Side-chain replacements in a minibinder against a GNAT family acetyltransferase

The target was a GNAT family N-acetyltransferase from Actinomycetes. Its site combined an exposed strand, a hydrophobic loop patch, and neighboring loops rich in charged side chains.

Target sequence: MPSPRGDFGATVVEVELSRDYDPAAARLPGMALGTRRLVGPCGETVAGWYAAGARHARLAHPVDLCADADARAARSLLLVRELTARGIAVDWTARCRDGCHGGDLFTHLCPPSRLDGDATGTVAARWRAAFFLGRCVYRRGPGFVEVRDRRSGALEVVTIDEPGHLAAIAPLAEGVAATAVPADVRRDLVGAHLVAEQAGHLWWLPTRAHRWPFPALIV

The binder was a 68-residue miniprotein with one strand followed by two helices.

Starting sequence: GIRRERYSDDDDSEYGIYYRTQRAAHDIILSLIPIKRIIYESGNSKLYKVAKQIRQIIDEIGEFYFGF

Predicted starting complex, target first:
């Protein structure tokens, strides 16, 4: 029997890609990139799609937001995080039940086009109103990670510079079995709202700034 | 452990200036997308080059301000 970690990484997530932020452009010659599969590390895969010209992604399958959802749903959330980090427009359907929509945990991710289980439309509307690029973002510097998190309505800056905590971030970015994370690291990161648990795996929530966005905009 | 600090986005600090700058950049990106849709829906293929240039501007803004 394959281990849960092996099954998680082998789970297929399919997306339809195109070269423009507006999916209407896919009708034009050369703009559709076709159906792609998420295979291997999510961050590297999305980086390759971006480099190849992908700017819009439609997820093939609805994504259950609840923690007891399957591995496909969990890997789809990692994919949405990486697509959001690159500013790739994402068309996806999410599903929720009472209490399992994550509250503010996911409002830094590109909102779903449709949220099944949101009978009043209130959860989806709040997510759309809250979302902006950089709402929960991190950067990696020499010997540290800095998170800038605005999901609570104020800025929380989280600095991570202890080696054990730093070492956990790369595995968490791809999803790691919850039992494999040291208890003190898990406690600190869960308590700071920097990880979520889906399909028995913990995963890193903040979107990465892949270049230092330290522009001439500093006054 | 980890170090957690809270700030207001209203202040004139580096954090507040950075936040307002990123929000403005994102608003620019959002304003450009409907323009490209109008061009694509026009059916005028001479204008499709302009839509491509707009996409490139969005890419440059995103890479510079958000680290795409």
């Amino acid at each position: 029997m394959p281990s849960p970690r092996g099954d998680f990484g082998a789970t297929v997530v399919e997306v339809e890609l195109s070269r423009d932020y507006d999916p209407a452009a896919a009708r034009l010659p050369g703009m559709a990139l076709g159906t792609r599969r998420l295979v291997g590390p999510c961050g590297e895969t999305v980086a390759g799609w971006y480099a190849a010209g992908a700017r819009h992604a439609r997820l093939a399958h609805p994504v259950d937001l609840c923690a007891d959802a399957d591995a496909r749903a969990a890997r789809s959330l990692l994919l949405v995080r990486e697509l959001t980090a690159r500013g790739i427009a994402v068309d996806w359907t999410a599903r929720c039940r009472d209490g399992c929509h994550g509250g503010d945990l996911f409002t830094h991710l590109c909102p779903p086009s449709r949220l099944d289980g949101d009978a009043t439309g209130t959860v989806a509307a709040r997510w759309r109103a809250a979302f902006f690029l950089g709402r929960c973002v991190y950067r990696r510097g020499p010997g540290f990670v800095e998170v800038r998190d605005r999901r609570s309505g104020a800025l929380e800056v989280v600095t991570i510079d202890e080696p054990g905590h730093l070492a956990a971030i790369a595995p968490l970015a791809e999803g790691v079995a919850a039992t494999a994370v040291p208890a003190d690291v898990r406690r600190d990161l869960v308590g700071a709202h920097l990880v979520a648990e889906q399909a028995g795996h913990l995963w890193w929530l903040p979107t990465r700034a892949h270049r230092w966005p330290f522009p001439a905009l500093i006054v | 452990g980890i170090r957690r600090e809270r700030y207001s986005d209203d202040d004139d600090s580096e954090y507040g200036i950075y936040y307002r700058t990123q929000r403005a950049a994102h608003d620019i990106i959002l304003s450009l997308i409907p323009i490209k849709r109008i061009i694509y829906e026009s059916g005028n293929s001479k204008l499709y080059k302009v839509a491509k240039q707009i996409r490139q501007i969005i890419d440059e803004i995103g890479e510079f301000y958000f680290g795409f």

All structures and changes in binding were predicted computationally, and none was confirmed by measurement. Each variant was made from and compared with the parent sequence, meaning the best design up to that point.

The first variant combined G67->D and F68->Q in the binder's C-terminal loop. G67 had made a backbone hydrogen bond with target H210, while F68 lay against target Y50, R86, G87 and L133. For this variant, predicted affinity fell sharply relative to the parent sequence. D67 only grazed target H210 and R211, and Q68 rested on H210, away from the pocket the ring had filled. Either the lost hydrogen bond or the vacated pocket could have been responsible, and neither replacement was kept.

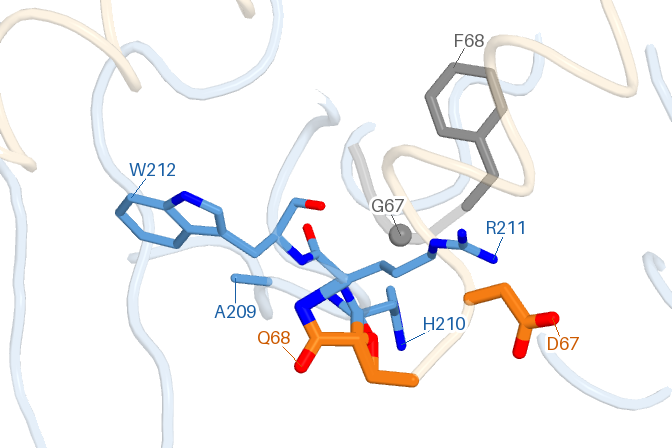
G67->D and F68->Q near target H210 and R211, with the old binder laid onto the new pose, old side chains in gray, new ones in orange and target residues in blue. Throughout, dashed lines are the polar contacts of just the one model drawn; some don't hold up in repeat predictions, and the text doesn't count them.

In the binder's first helix, H26->F replaced a histidine that touched target F132 and L133 and hydrogen-bonded to the L133 backbone. When assessed, this binder was predicted to underperform the parent sequence. The phenylalanine reached target F131 as well as F132 and L133, but its ring could not form the hydrogen bond. The added nonpolar contact apparently did not make up for the polar ring of histidine, and H26 was retained.

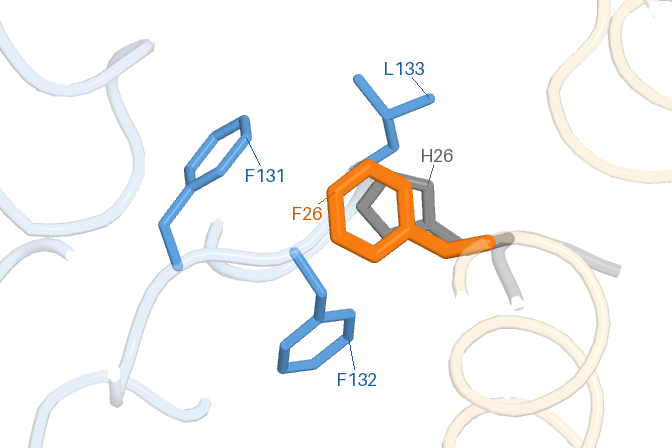
H26->F beside target F131, F132 and L133.

The next variant paired R3->V in the strand with E63->P in the second helix. Binder R3 had lain against target T159 and formed a salt bridge with D161, and binder E63 had hydrogen-bonded to target Y50. Owing to these replacements, the modelled interaction was severely undermined. V3 preserved the backbone pairing with target T159 but lost the side-chain contacts, while P63 touched target R211. Proline lacks an amide hydrogen and may have distorted the helix, although its effect could not be separated from that of the missing salt bridge. Both were discarded.

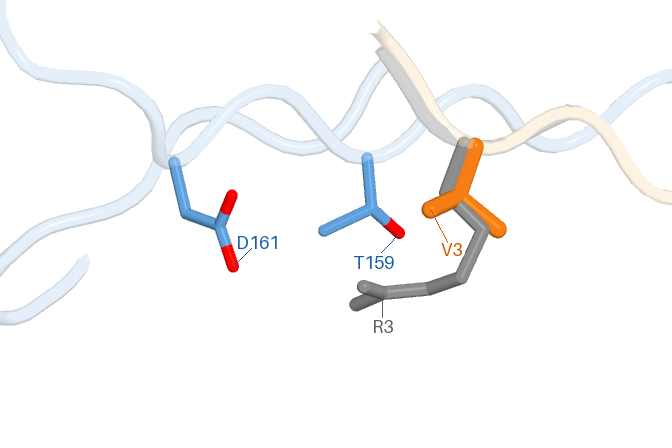
R3->V beside target T159 and D161.

H26->F was then combined with R37->N, which replaced a first-helix arginine that formed a salt bridge with target D22. For this variant, computed affinity dropped far below that of the parent sequence. F26 again met target F131, F132 and L133, and N37 held D22 through a hydrogen bond in place of the ion pair. Because the loss exceeded that from H26->F alone, a positive charge opposite D22 probably mattered. The parent sequence was unchanged.

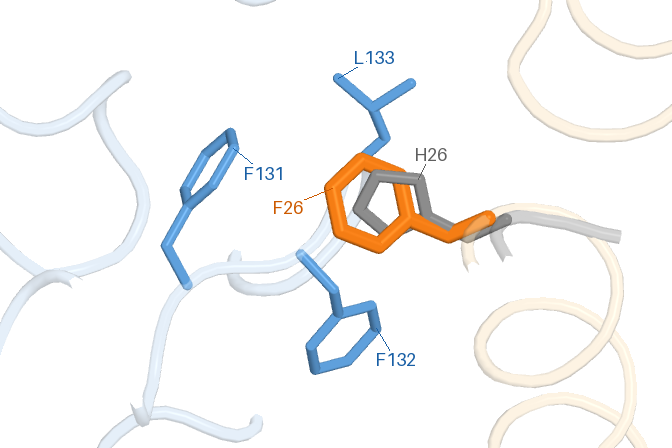
H26->F in the double variant, with target F131, F132 and L133.

F68->M changed only the binder's terminal residue, whose ring had occupied the pocket formed by target Y50, R86, G87 and L133. In the prediction, this binder outperformed the parent sequence. Methionine gave up Y50 but kept the other three neighbors, and its backbone hydrogen bond moved from target R86 to R211. Elsewhere, binder Q22, R23 and H26 gained contacts with target F132, A129 and F131, respectively. A flexible hydrophobic side chain may have filled the pocket while letting the first helix settle differently. M68 was carried forward.

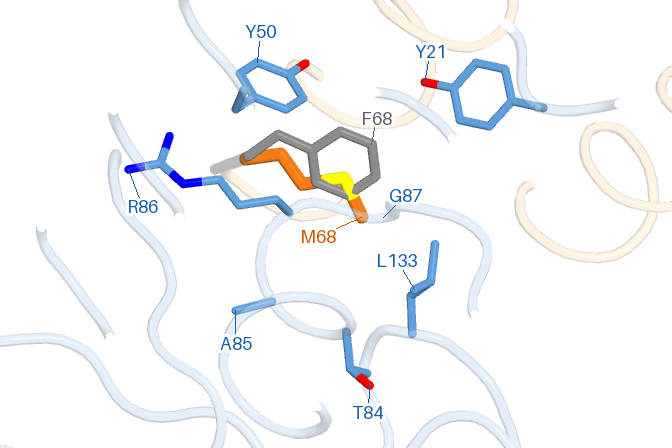
F68->M among target Y50, R86, G87 and L133.

Y19->Q replaced a first-helix tyrosine that rested against target F132 and R150. With this replacement, the predicted interaction was greatly weakened. Glutamine still touched both residues, so the identity of its neighbors did not explain the loss. A broad aromatic face probably suited the phenyl and guanidinium groups better than a small amide did, and Y19 stayed.

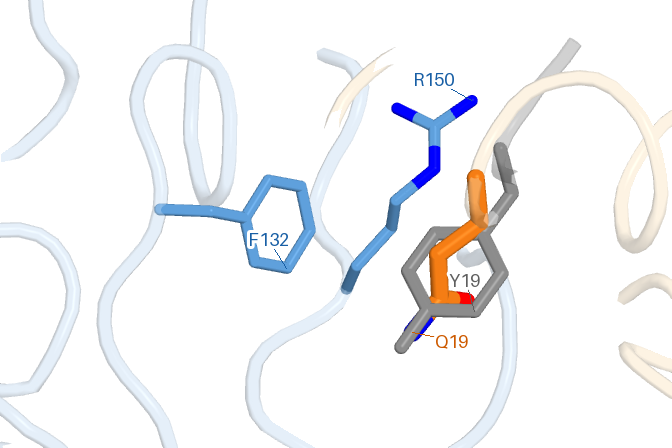
Y19->Q beside target F132 and R150.

Farther along that helix, Y40->R replaced a ring that hydrogen-bonded to target D20 and lay against D20, D22, A25 and L28. Predicted affinity for the target fell relative to the parent sequence. Arginine formed salt bridges with both aspartates and still reached L28, but made less of the close packing. The acidic loop seemed to gain more from the tyrosine's shape than from charge pairing, which carries a cost in shedding water. Y40 was retained.

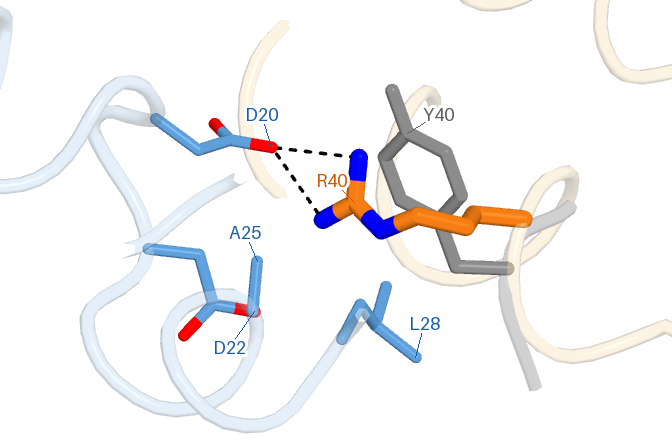
Y40->R near target D20, D22, A25 and L28, with the old binder laid onto the new pose.

In the binder's strand, R6->Q replaced an arginine that hydrogen-bonded to target S152 and touched A154. On assessment, the binder was predicted to underperform the parent sequence by a wide margin. Glutamine lost both contacts and lay against target E156. Arginine's reach toward S152, and perhaps its charge near that glutamate, appeared to be important, so R6 remained.

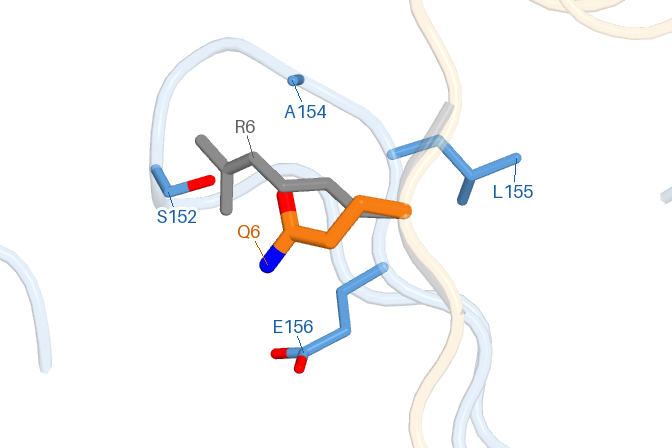
R6->Q beside target S152, A154, L155 and E156.

I29->T and I58->V shortened one isoleucine in each helix. Binder I29 had only brushed target L133, whereas I58 sat against target Y21. Together the replacements undermined the modelled interaction. T29 made no lasting target contact, and V58 still touched Y21. These small changes explained little, though smaller side chains may have loosened packing at the interface or within the binder. Neither was kept.

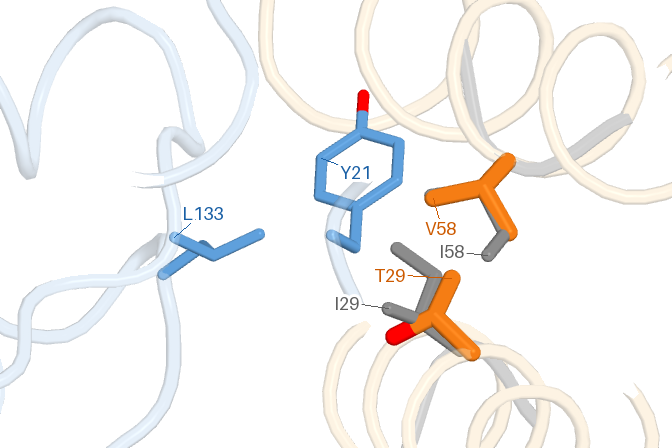
I29->T and I58->V with target Y21 and L133.

Near the end of the second helix, F66->M replaced a ring that leaned on target L133. For this variant, expected affinity declined from that of the parent sequence. Methionine also touched L133, but binder Q22 and R23 lost their contacts with target F132 and A129, even as contacts appeared elsewhere. The rigid ring may have seated the binder better on the hydrophobic patch, and F66 was retained.

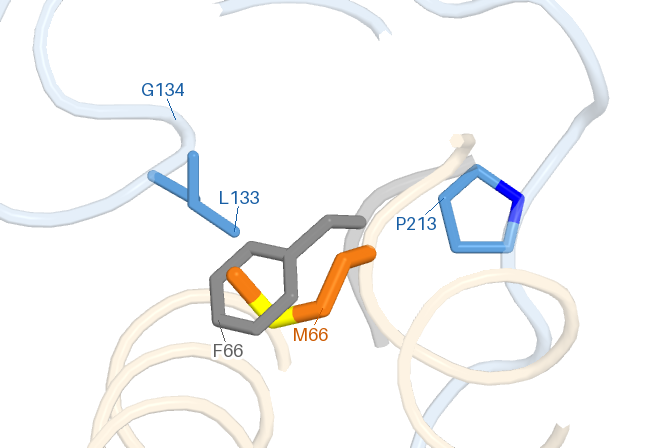
F66->M near target L133, G134 and P213.

Y15->F removed the hydroxyl from a first-helix residue lying against target L155. This binder was predicted to perform much like the parent sequence. F15 preserved the L155 contact, and its backbone hydrogen-bonded to target R150. The hydroxyl therefore seemed dispensable, but with no clear gain, Y15 stayed.

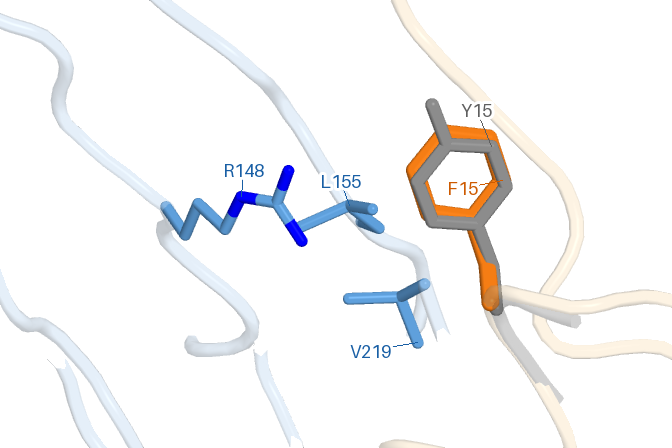
Y15->F near target R148, L155 and V219.

One helical turn away, Y18->Q replaced a tyrosine that touched target P215 and I218. As a result, the computed interaction was reinforced. Glutamine left those residues and hydrogen-bonded to target R150, while binder D9 ceased to pack against that arginine. An amide oxygen is a good acceptor for a guanidinium group, and this bond was probably worth more than the ring's former contacts. Q18 joined M68 in the parent sequence.

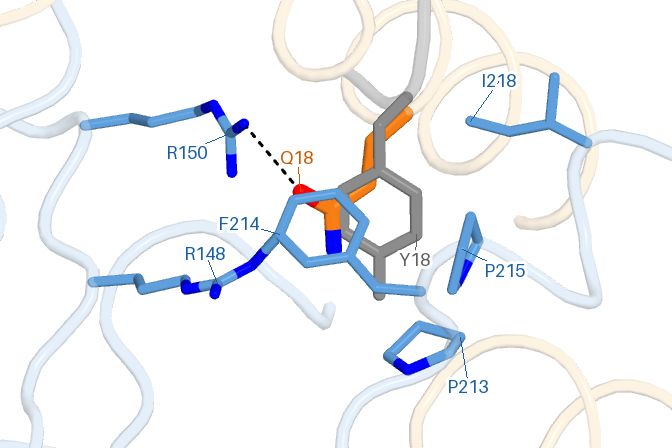
Y18->Q among target R150, F214, P215 and I218.

Another variant combined Y15->E with Y40->R. Binder Y15 had touched target L155, and Y40 had hydrogen-bonded to target D20 while covering A25 and L28. Predicted affinity fell steeply relative to the parent sequence. E15 kept the L155 contact and the backbone bond to target R150, while R40 paired with target D22 and lost D20. Since Y40->R alone had cost less in an earlier parent sequence, placing a carboxylate against leucine may have added a penalty, although Y15->E was not tested alone. Both were discarded.

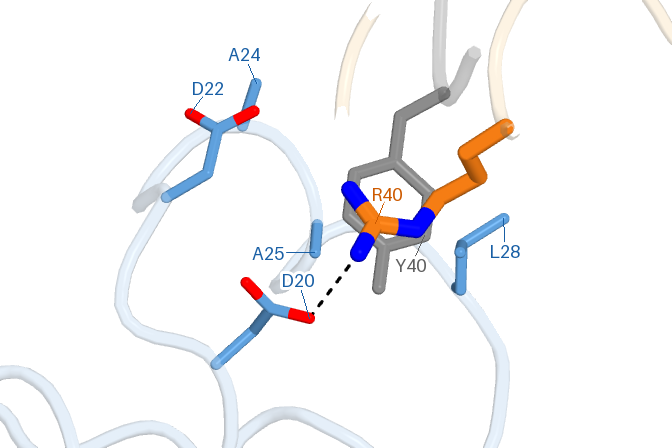
Y40->R in the double variant, with target D20, D22, A24, A25 and L28.

G62->K and F64->E were made together in the second helix. G62 had no persistent target contact, and F64 only skimmed target P213. When assessed, the binder was predicted to outperform the parent sequence. K62 lay against target Y21 and G87 and hydrogen-bonded to Y21, Y50 and the R86 backbone, despite the nearby positive charge of target R55. E64 remained at the fringe, near target P213 and L217. The lysine's new bonds offered the likelier explanation, but no variant isolated them. Both replacements were carried forward.

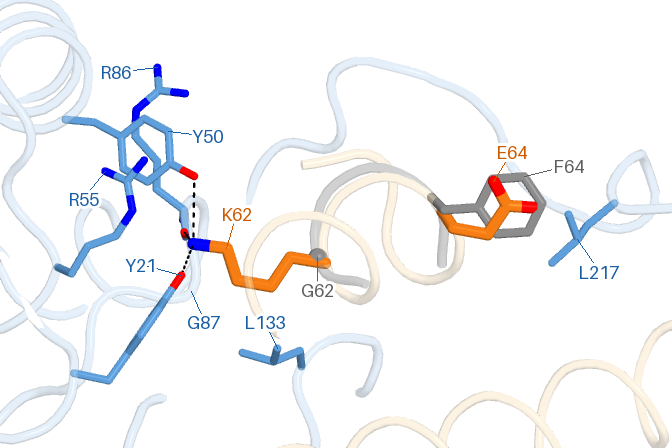
G62->K and F64->E with target Y21, Y50, R55, R86, G87 and L217.

M68->T shortened the terminal side chain, which now touched target A85, R86, G87 and L133. The modelled interaction was essentially undisturbed. Threonine contacted only R86, so the contacts did not account for the level result. Possibly binder K62, which bound the same region, had made a filled pocket less important. M68 was retained.

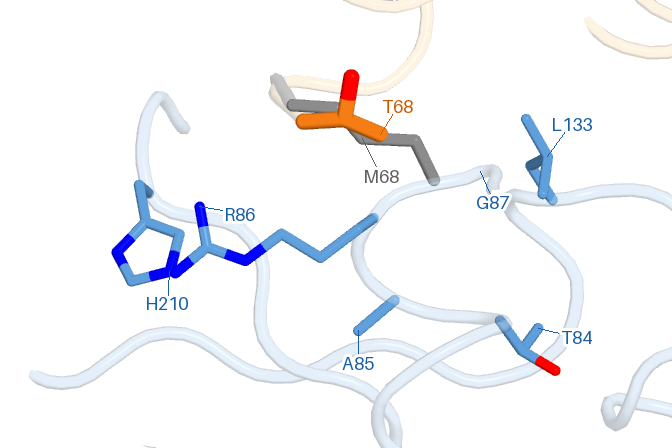
M68->T among target A85, R86, G87 and L133.

E63->Q neutralized a second-helix glutamate that, in this parent sequence, held target R211 through a salt bridge and a backbone hydrogen bond. For this variant, predicted affinity stayed about level. Glutamine kept the backbone bond and lost the salt bridge, suggesting that the ion pair contributed little. E63 remained in place.

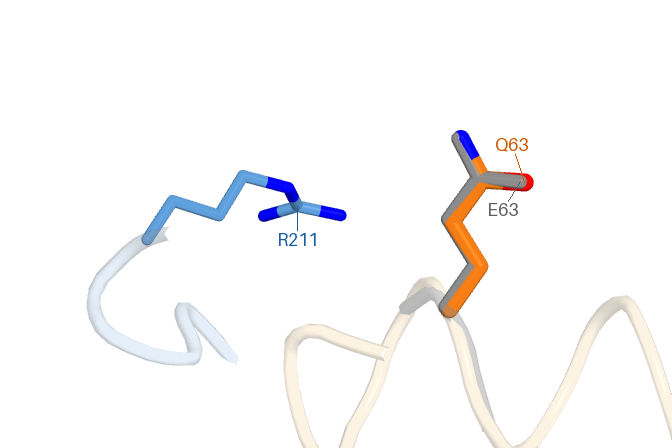
E63->Q beside target R211.

The best design overall carried Y18->Q, G62->K, F64->E and F68->M. It was predicted to bind far better than the starting design, and its interface was modelled with confidence.

Final sequence: GIRRERYSDDDDSEYGIQYRTQRAAHDIILSLIPIKRIIYESGNSKLYKVAKQIRQIIDEIKEEYFGM

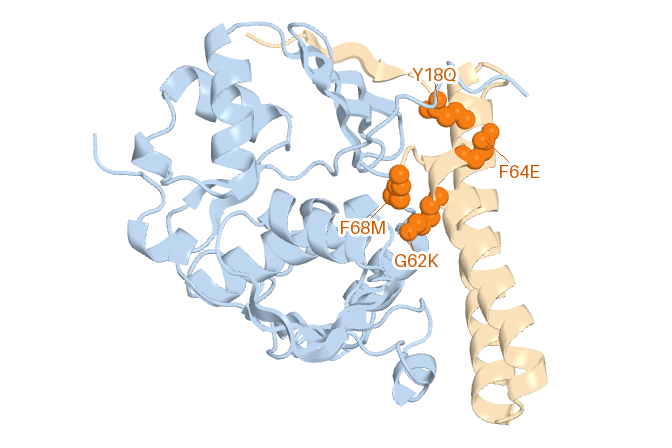
The final complex, with the target in pale blue, the binder in pale orange and the side chains that differ from the start as orange spheres.

Taken together, the predictions favored a binder whose strand paired with target L155, V157 and T159, with arginine at binder position 6 reaching toward target S152 and E156. Around target F132, L133 and R150, they favored aromatic rings at binder positions 19 and 66, histidine at 26 and a hydrogen-bonding amide at 18. The loop bearing target D20 and D22 was best matched by arginine at binder position 37 and tyrosine at 40. At the C-terminal end, the preferred binder had lysine at 62 bridging target Y21 and Y50, accompanied by glutamate at 64, and methionine in preference to phenylalanine at 68.

Phenylalanine at binder position 15, glutamine at 63 and threonine at 68 were tolerated where tested. The predictions argued against trading the rings at 19, 40 or 66 for the flexible side chains tried, shortening the arginines at 6 or 37 to neutral amides, or placing phenylalanine at 26. They also disfavored, as pairs, valine at 3 with proline at 63, smaller side chains at 29 and 58, and aspartate at 67 with glutamine at 68.